Researcher: The target is an AP2 domain-containing protein: MSHNCAYVRQHYQVPAEIGRRVIAYGKPGTITQDFGHHIGIVLDEDEKRHACHYHPVDGIEYGDMADKLPRPPRKTNYDRYYDEEWTCDFHEFLEINRPHRERRIVDGQRQFRMYRTRSGYKWSCDRDVQGEWFPTAVEAKASYKEALKQHREYLRD

The starting minibinder is: SLSLEEQIELYQDEFDVDFIVDESDEDIIRVDFFEDIDIEDEEFDDIINEFAEFADMYFEQQEEEQ

Here is the predicted structure of the unmutated complex.
């Protein structure tokens, strides 16, 4: 078994290593997995952070080491249910294997909400502060971060 | 394939948020955060991205059914 892209480095003579920044077919990303003969790259544009297979010497430009790895995709309970081959149905799996589901409600201080309607996405925050509508959640999220930067005395950090 | 209700339960359990679908006259989908969440935390980004994917699919399916 290859470790930290050792096979790729030795065989293809490239500086492949988990944490290495790359440009893959013109797109920036980070090597996050060793797939043996291939490297696993998470592209910066991939919001789900999935590592895709790439050939190490096809369209890859190798850069410096990243400051930190992209956070791995979260393994869902459905993924666990499937991978662990449970014999009960999924609802029963959840009841058996999840902690007691309690929602902590912060009265008067429920901080952030994101809305989606046919008009797009909008955020709101307690104390009747809200943003404008945007076509994407990314834009709405960015507007909230900017509002926090500009109006700190009216919003919480 | 999971039903809408099952998908909502998954997101709520996964991220400890309220995930609300209001099928009234102007269909509204909303995610409510229960705790102060650090906007620099990657989990904040994950929750927003998953919410957006669900919400876009919901409205896309409604357009196909109409």
């Amino acid at each position: 078994m290859s470790h930290n892209c050792a096979y790729v480095r030795q065989h293809y003579q490239v500086p492949a290593e988990i944490g290495r920044r790359v440009i893959a077919y013109g797109k920036p990303g980070t090597i996050t997995q060793d797939f043996g003969h291939h490297i696993g790259i998470v592209l910066d544009e991939d919001e789900k952070r999935h590592a895709c297979h790439y050939h190490p010497v096809d369209g890859i430009e190798y850069g410096d080491m990243a400051d930190k790895l992209p956070r791995p995709p979260r393994k869902t309970n459905y993924d666990r249910y499937y991978d662990e081959e449970w014999t009960c149905d999924f609802h029963e799996f959840l009841e058996i294997n999840r902690p007691h589901r309690e929602r902590r409600i912060v009265d008067g201080q429920r901080q952030f909400r994101m809305y989606r309607t046919r008009s797009g996405y909008k955020w709101s925050c307690d104390r009747d502060v809200q943003g404008e509508w945007f076509p994407t959640a990314v834009e709405a999220k960015a507007s909230y971060k900017e509002a926090l930067k500009q109006h700190r005395e009216y919003l919480r950090d | 394939s999971l039903s809408l209700e099952e998908q909502i339960e998954l997101y709520q359990d996964e991220f400890d948020v309220d995930f609300i679908v209001d099928e009234s006259d102007e269909d509204i989908i909303r995610v409510d955060f229960f705790e102060d969440i650090d906007i620099e935390d990657e989990e904040f980004d994950d929750i927003i991205n998953e919410f957006a994917e669900f919400a876009d699919m919901y409205f896309e399916q409604q357009e196909e059914e109409q």

Modeller: Every structure and binding outcome here is computed, not measured.

Researcher: Say what D18S+E42Q+F44M does to the interaction.

Modeller: Nothing notable; the predicted interaction holds, and the start remains the incumbent, the design each variant builds on. Binder positions 18 and 42 lose salt bridges to target Arg103 and Lys68, which therefore look dispensable. Binder Met44 still packs against target Phe112 and Lys141, though no longer Lys145.

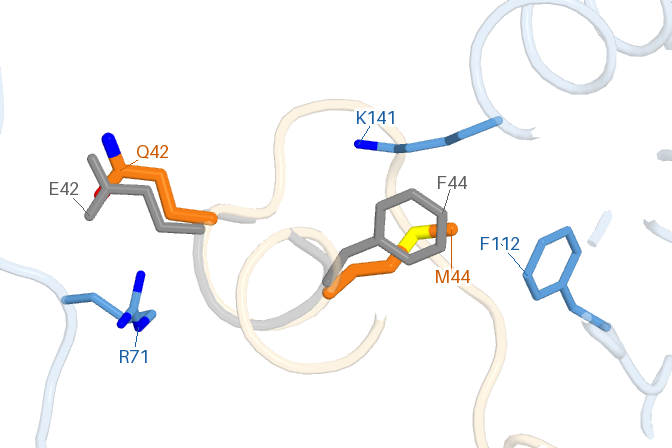
F44M and E42Q near target Arg71, Phe112 and Lys141, with old side chains gray, new ones orange and target residues blue. Each close-up shows one of several predicted models, with close polar atoms joined by dashes; the discussion ignores those that don't recur across predictions.

Researcher: What does Q12S+F15S+V31I do to binding?

Modeller: It weakens predicted binding. Binder Ile31 keeps valine's strand pairing and packing with target Met114, but the pose shifts. Positions 12 and 15 in the binder's first helix hardly meet the target, so the damage may be indirect.

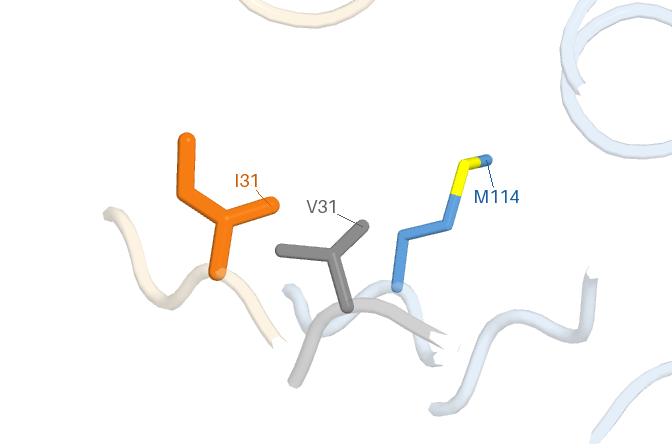
V31I beside target Met114.

Researcher: Could E9K+A55K cost the binder some grip?

Modeller: Yes, the modelled grip loosens greatly, and no reliable bound arrangement emerges. In the incumbent, Glu9 grazes target His91 and Ala55 rests against target Arg116. Added lysines may be repelled by this arginine-rich surface.

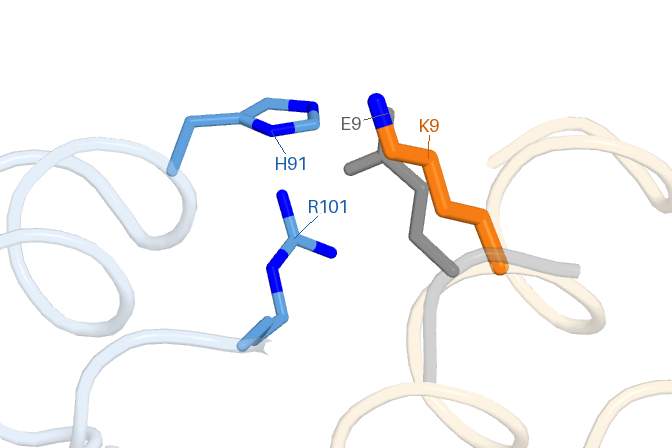
E9K overlaid on the incumbent's pose, with target His91 and Arg101.

Researcher: I wonder whether D18Q+F34V+A55Y makes a weaker binder.

Modeller: Yes, a far weaker one is predicted, with no convincing placement. The edits remove the charge paired with target Arg103, shrink a side chain lying across target Arg103, Arg104 and Ile105, and add bulk by target Arg116. Any of these could contribute.

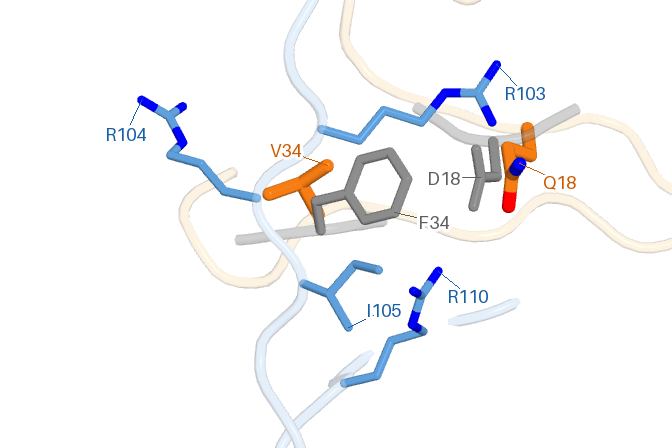
F34V and D18Q overlaid on the incumbent's pose, with target Arg103, Arg104 and Ile105.

Researcher: Characterise the effect of L10M+Q12E+D46E.

Modeller: Unfavourable: predicted binding suffers. Binder Glu46 preserves the salt bridge to target Arg49, while binder Met10 loses faint contact with target Tyr78 and Phe90. Binder Glu14's backbone hydrogen bond to target Arg74 also goes, but these small changes offer no clear cause.

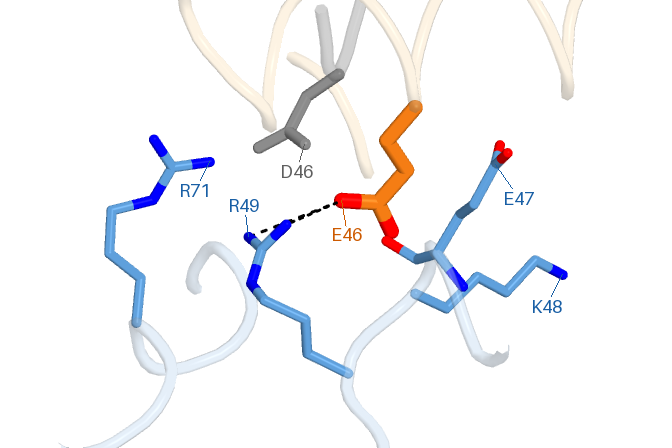
D46E near target Lys48, Arg49 and Arg71.

Researcher: True or false: D13S+A55E would boost affinity.

Modeller: False; expected affinity falls steeply, and the docking becomes uncertain. Binder Ser13 lacks the charge that pairs aspartate with target Arg98. Binder Glu55 might seem to suit target Arg116, but space could matter more than charge there.

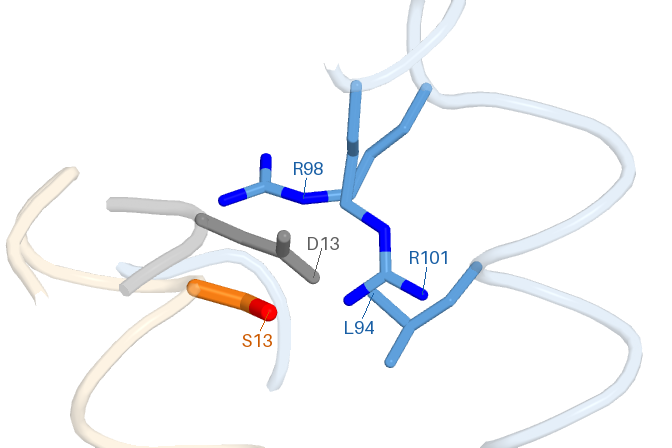
D13S overlaid on the incumbent's pose, with target Leu94, Arg98 and Arg101.

Researcher: Say what L10F+A52L does to the interaction.

Modeller: It loosens the predicted interaction severely, leaving no trustworthy pose. The incumbent's Ala52 sits against target Tyr121, and its Leu10 brushes target Tyr78 and Phe90. Both side chains grow, so crowding is plausible at either site.

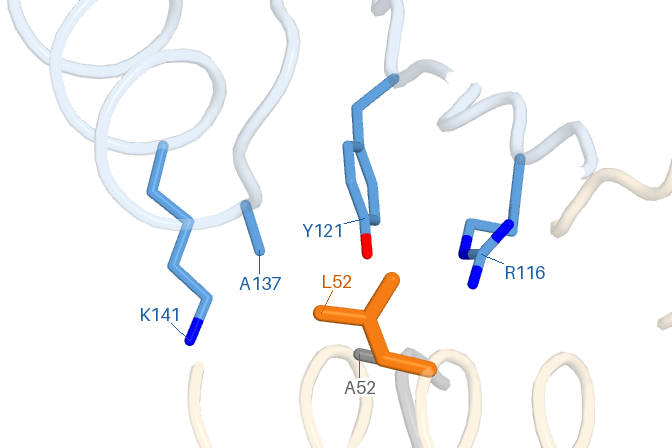
A52L near target Tyr121, Ala137 and Lys141.

Researcher: What does D18M+A55M do to binding?

Modeller: It weakens computed binding. Binder Met18 gives up the salt bridge to target Arg103 and only skims Arg101. Binder Met55 still meets target Arg116, but binder Val31 stops packing against target Met114, suggesting a disturbed fit.

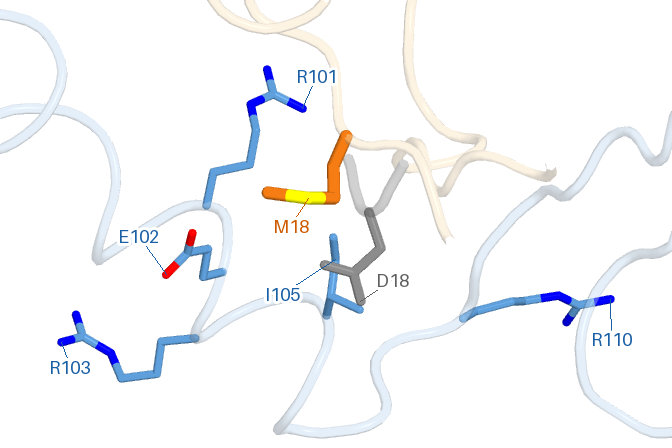
D18M near target Arg101 and Arg103.

Researcher: Could F51E+A55W cost some grip?

Modeller: Yes, the predicted grip loosens drastically, with no dependable complex. The incumbent's Phe51 covers target Met114, Tyr115, Arg116 and Tyr121. Glutamate probably cannot replace that broad nonpolar contact, and tryptophan one helical turn away may add crowding.

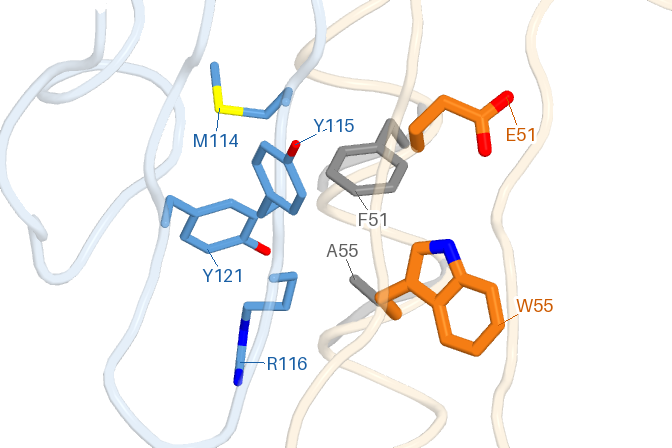
F51E and A55W overlaid on the incumbent's pose, with target Met114, Tyr115, Arg116 and Tyr121.

Researcher: Does D32N+I37P make this a weaker binder?

Modeller: Stronger, in fact, by prediction, and it becomes the incumbent. Binder Asn32 loses the salt bridge to target Arg113 but stays against it. In the binder's loop, Pro37 reaches target Phe112, whereas isoleucine has no lasting contact. Binder Arg30 also stops sitting close to target Arg113. New packing, a stiffer loop or less repulsion could each help.

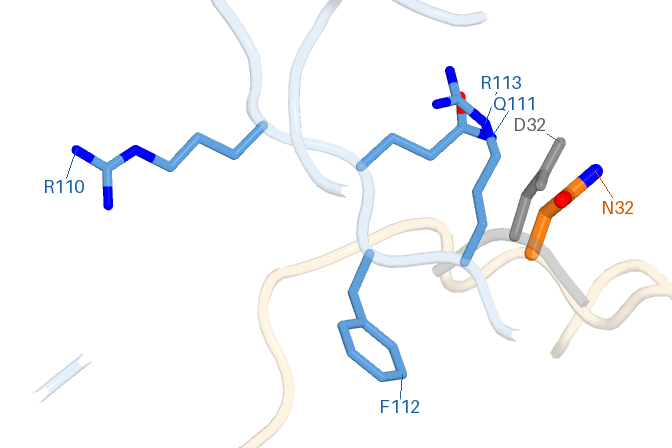
D32N near target Gln111, Phe112 and Arg113.

Researcher: Characterise the effect of E6N+F44W on that new incumbent.

Modeller: Very unfavourable: modelled binding suffers badly. Binder position 6 stays off the interface. Binder Trp44 keeps target Phe112 but loses Lys141 and Lys145, and binder Pro37 leaves target Phe112. The larger ring probably fits poorly.

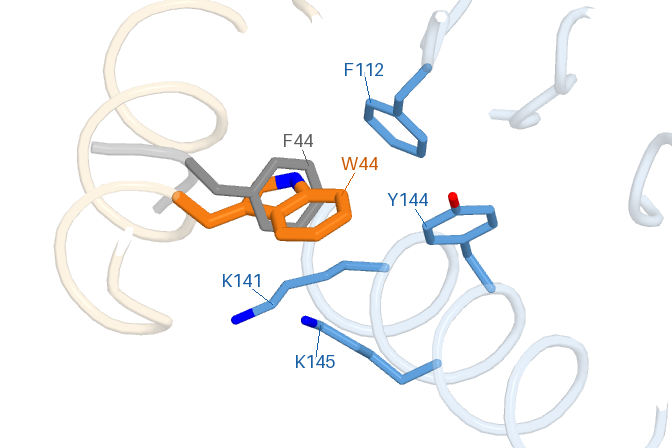
F44W near target Phe112, Lys141 and Lys145.

Researcher: True or false: E9D+F33H+D36W would boost affinity.

Modeller: False; predicted affinity goes down. The binder's shorter Asp9 loses the salt bridge glutamate makes with target Arg98. Binder His33 and Trp36 retain their contacts with target Phe112 and Arg110 respectively, though polar histidine may suit that aromatic partner less.

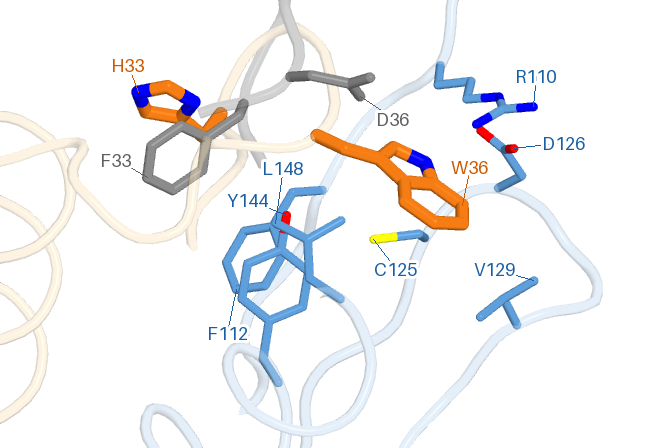
D36W and F33H near target Arg110 and Phe112.

Researcher: Say what E42V+E53D does to the interaction.

Modeller: Nothing notable; the computed interaction holds and the incumbent stays. Binder Val42 trades a salt bridge with target Arg71 for a backbone hydrogen bond, and binder Asp53 still pairs with target Lys48. Both helix positions appear tolerant.

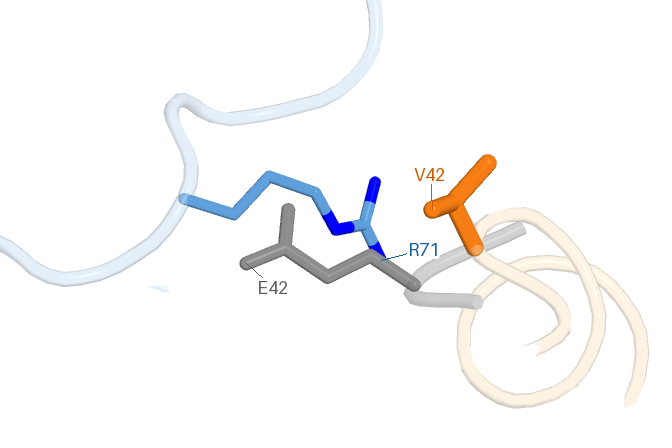
E42V beside target Arg71, with the old binder overlaid on the new pose.

Researcher: What does I28T+F33Q do to binding?

Modeller: It weakens predicted binding. Binder Thr28 adds contact with target Tyr115, but binder Gln33 stops packing against target Phe112, keeping only the backbone pairing. Together with the histidine variant, this suggests position 33 prefers a nonpolar ring.

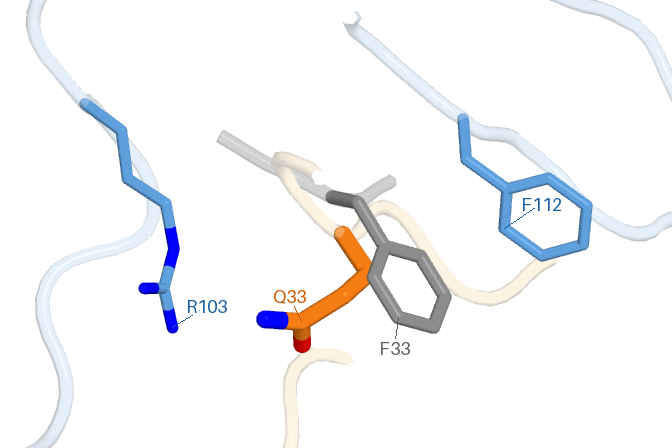
F33Q near target Arg103 and Phe112.

Researcher: Could N32Q+A52F cost some grip?

Modeller: Yes, the modelled grip loosens greatly. Binder Gln32 gains hydrogen bonds to target Gln111 and Arg113, and binder Phe52 reaches beyond target Tyr121 to Met114, Ala137 and Lys141. However, binder Ile39 leaves target Tyr144 and Lys145. The added bulk may displace the helix despite the new contacts.

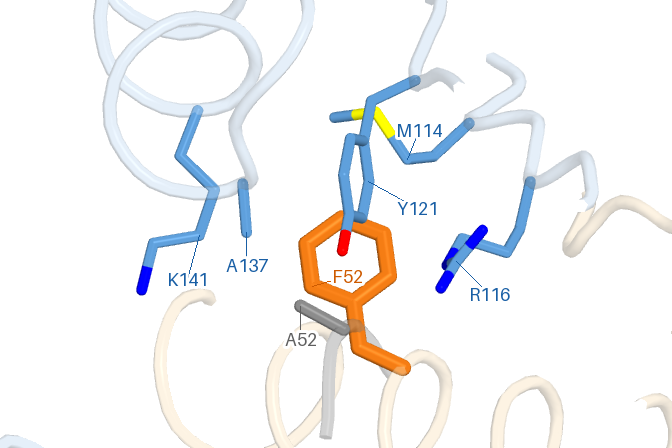
A52F near target Met114, Tyr121, Ala137 and Lys141.

Researcher: I wonder whether D27V+N49S makes a weaker binder.

Modeller: Yes, a weaker one is predicted. Val27 in the binder's loop cannot keep aspartate's salt bridge with target Arg118. That seems the likelier cost, since binder position 49 loses only glancing contacts.

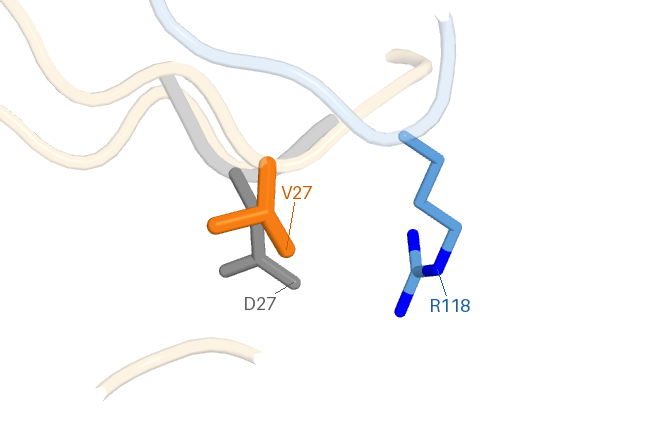
D27V beside target Arg118.

Researcher: Characterise the effect of N32D+D46E+A52V.

Modeller: Favourable: predicted binding improves, making this the incumbent. Binder Asp32 restores the salt bridge with target Arg113, while binder Glu46 loses the one with target Arg49. Binder Val52 packs against target Tyr121 without alanine's backbone hydrogen bond, and may fit where leucine and phenylalanine are too large. No edit earns sole credit, but aspartate's return suggests that asparagine is not essential to the earlier gain.

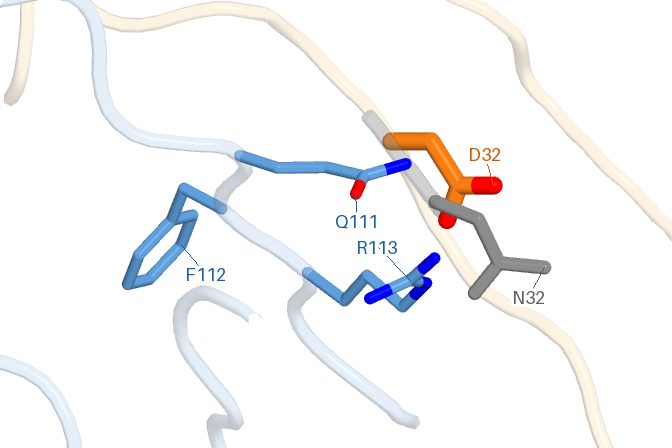
N32D near target Gln111, Phe112 and Arg113.

Researcher: True or false: P37Y+E50R+E63Q would boost affinity.

Modeller: False; expected affinity drops. Binder Tyr37 exchanges proline's contacts, now with target Gly108 and Arg152, for target Arg110, Leu148 and His151. Binder Gln63 loses a salt bridge to target Arg118, and binder Arg50 finds no steady partner. A less acidic binder may suit this basic surface less well.

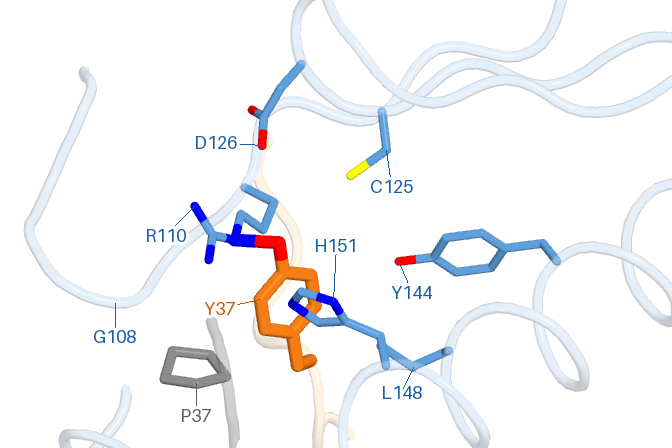
P37Y near target Gly108, Arg110, Leu148 and His151.

Researcher: Which design is best overall?

Modeller: The one carrying I37P+D46E+A52V, with position 32 back to aspartate. It has a confidently modelled interface and is predicted to bind far better than the start: SLSLEEQIELYQDEFDVDFIVDESDEDIIRVDFFEDPDIEDEEFDEIINEFVEFADMYFEQQEEEQ

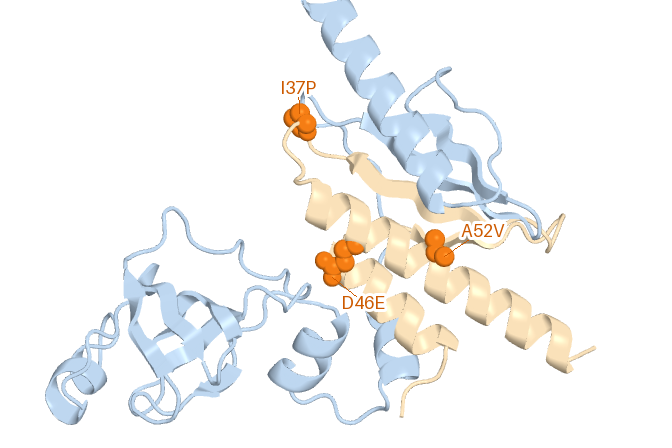
The final complex, with the target pale blue, the binder pale orange and side chains differing from the start as orange spheres.

Researcher: What does this target want from a binder?

Modeller: The predictions favour a binder strand whose Ile29, Val31, Phe33 and Glu35 pair backbones with target Arg116, Met114, Phe112 and Arg110. Beside it, the binder's second helix supplies nonpolar packing through Phe44, Ile48, Phe51 and Phe59. Binder acids at 9, 27, 32, 45, 56 and 63 meet the target's arginines and lysines, while those at 18 and 42 look more expendable.

They also favour binder phenylalanine at 33, proline at 37, a compact residue such as valine at 52, and alanine at 55, where every replacement accompanies weaker predicted binding. Because the edits come in groups, these preferences are inferences. On that basis, avoid added positive charge, polar replacements at binder positions 33 and 51, tryptophan at 44, and large side chains at 52 and 55.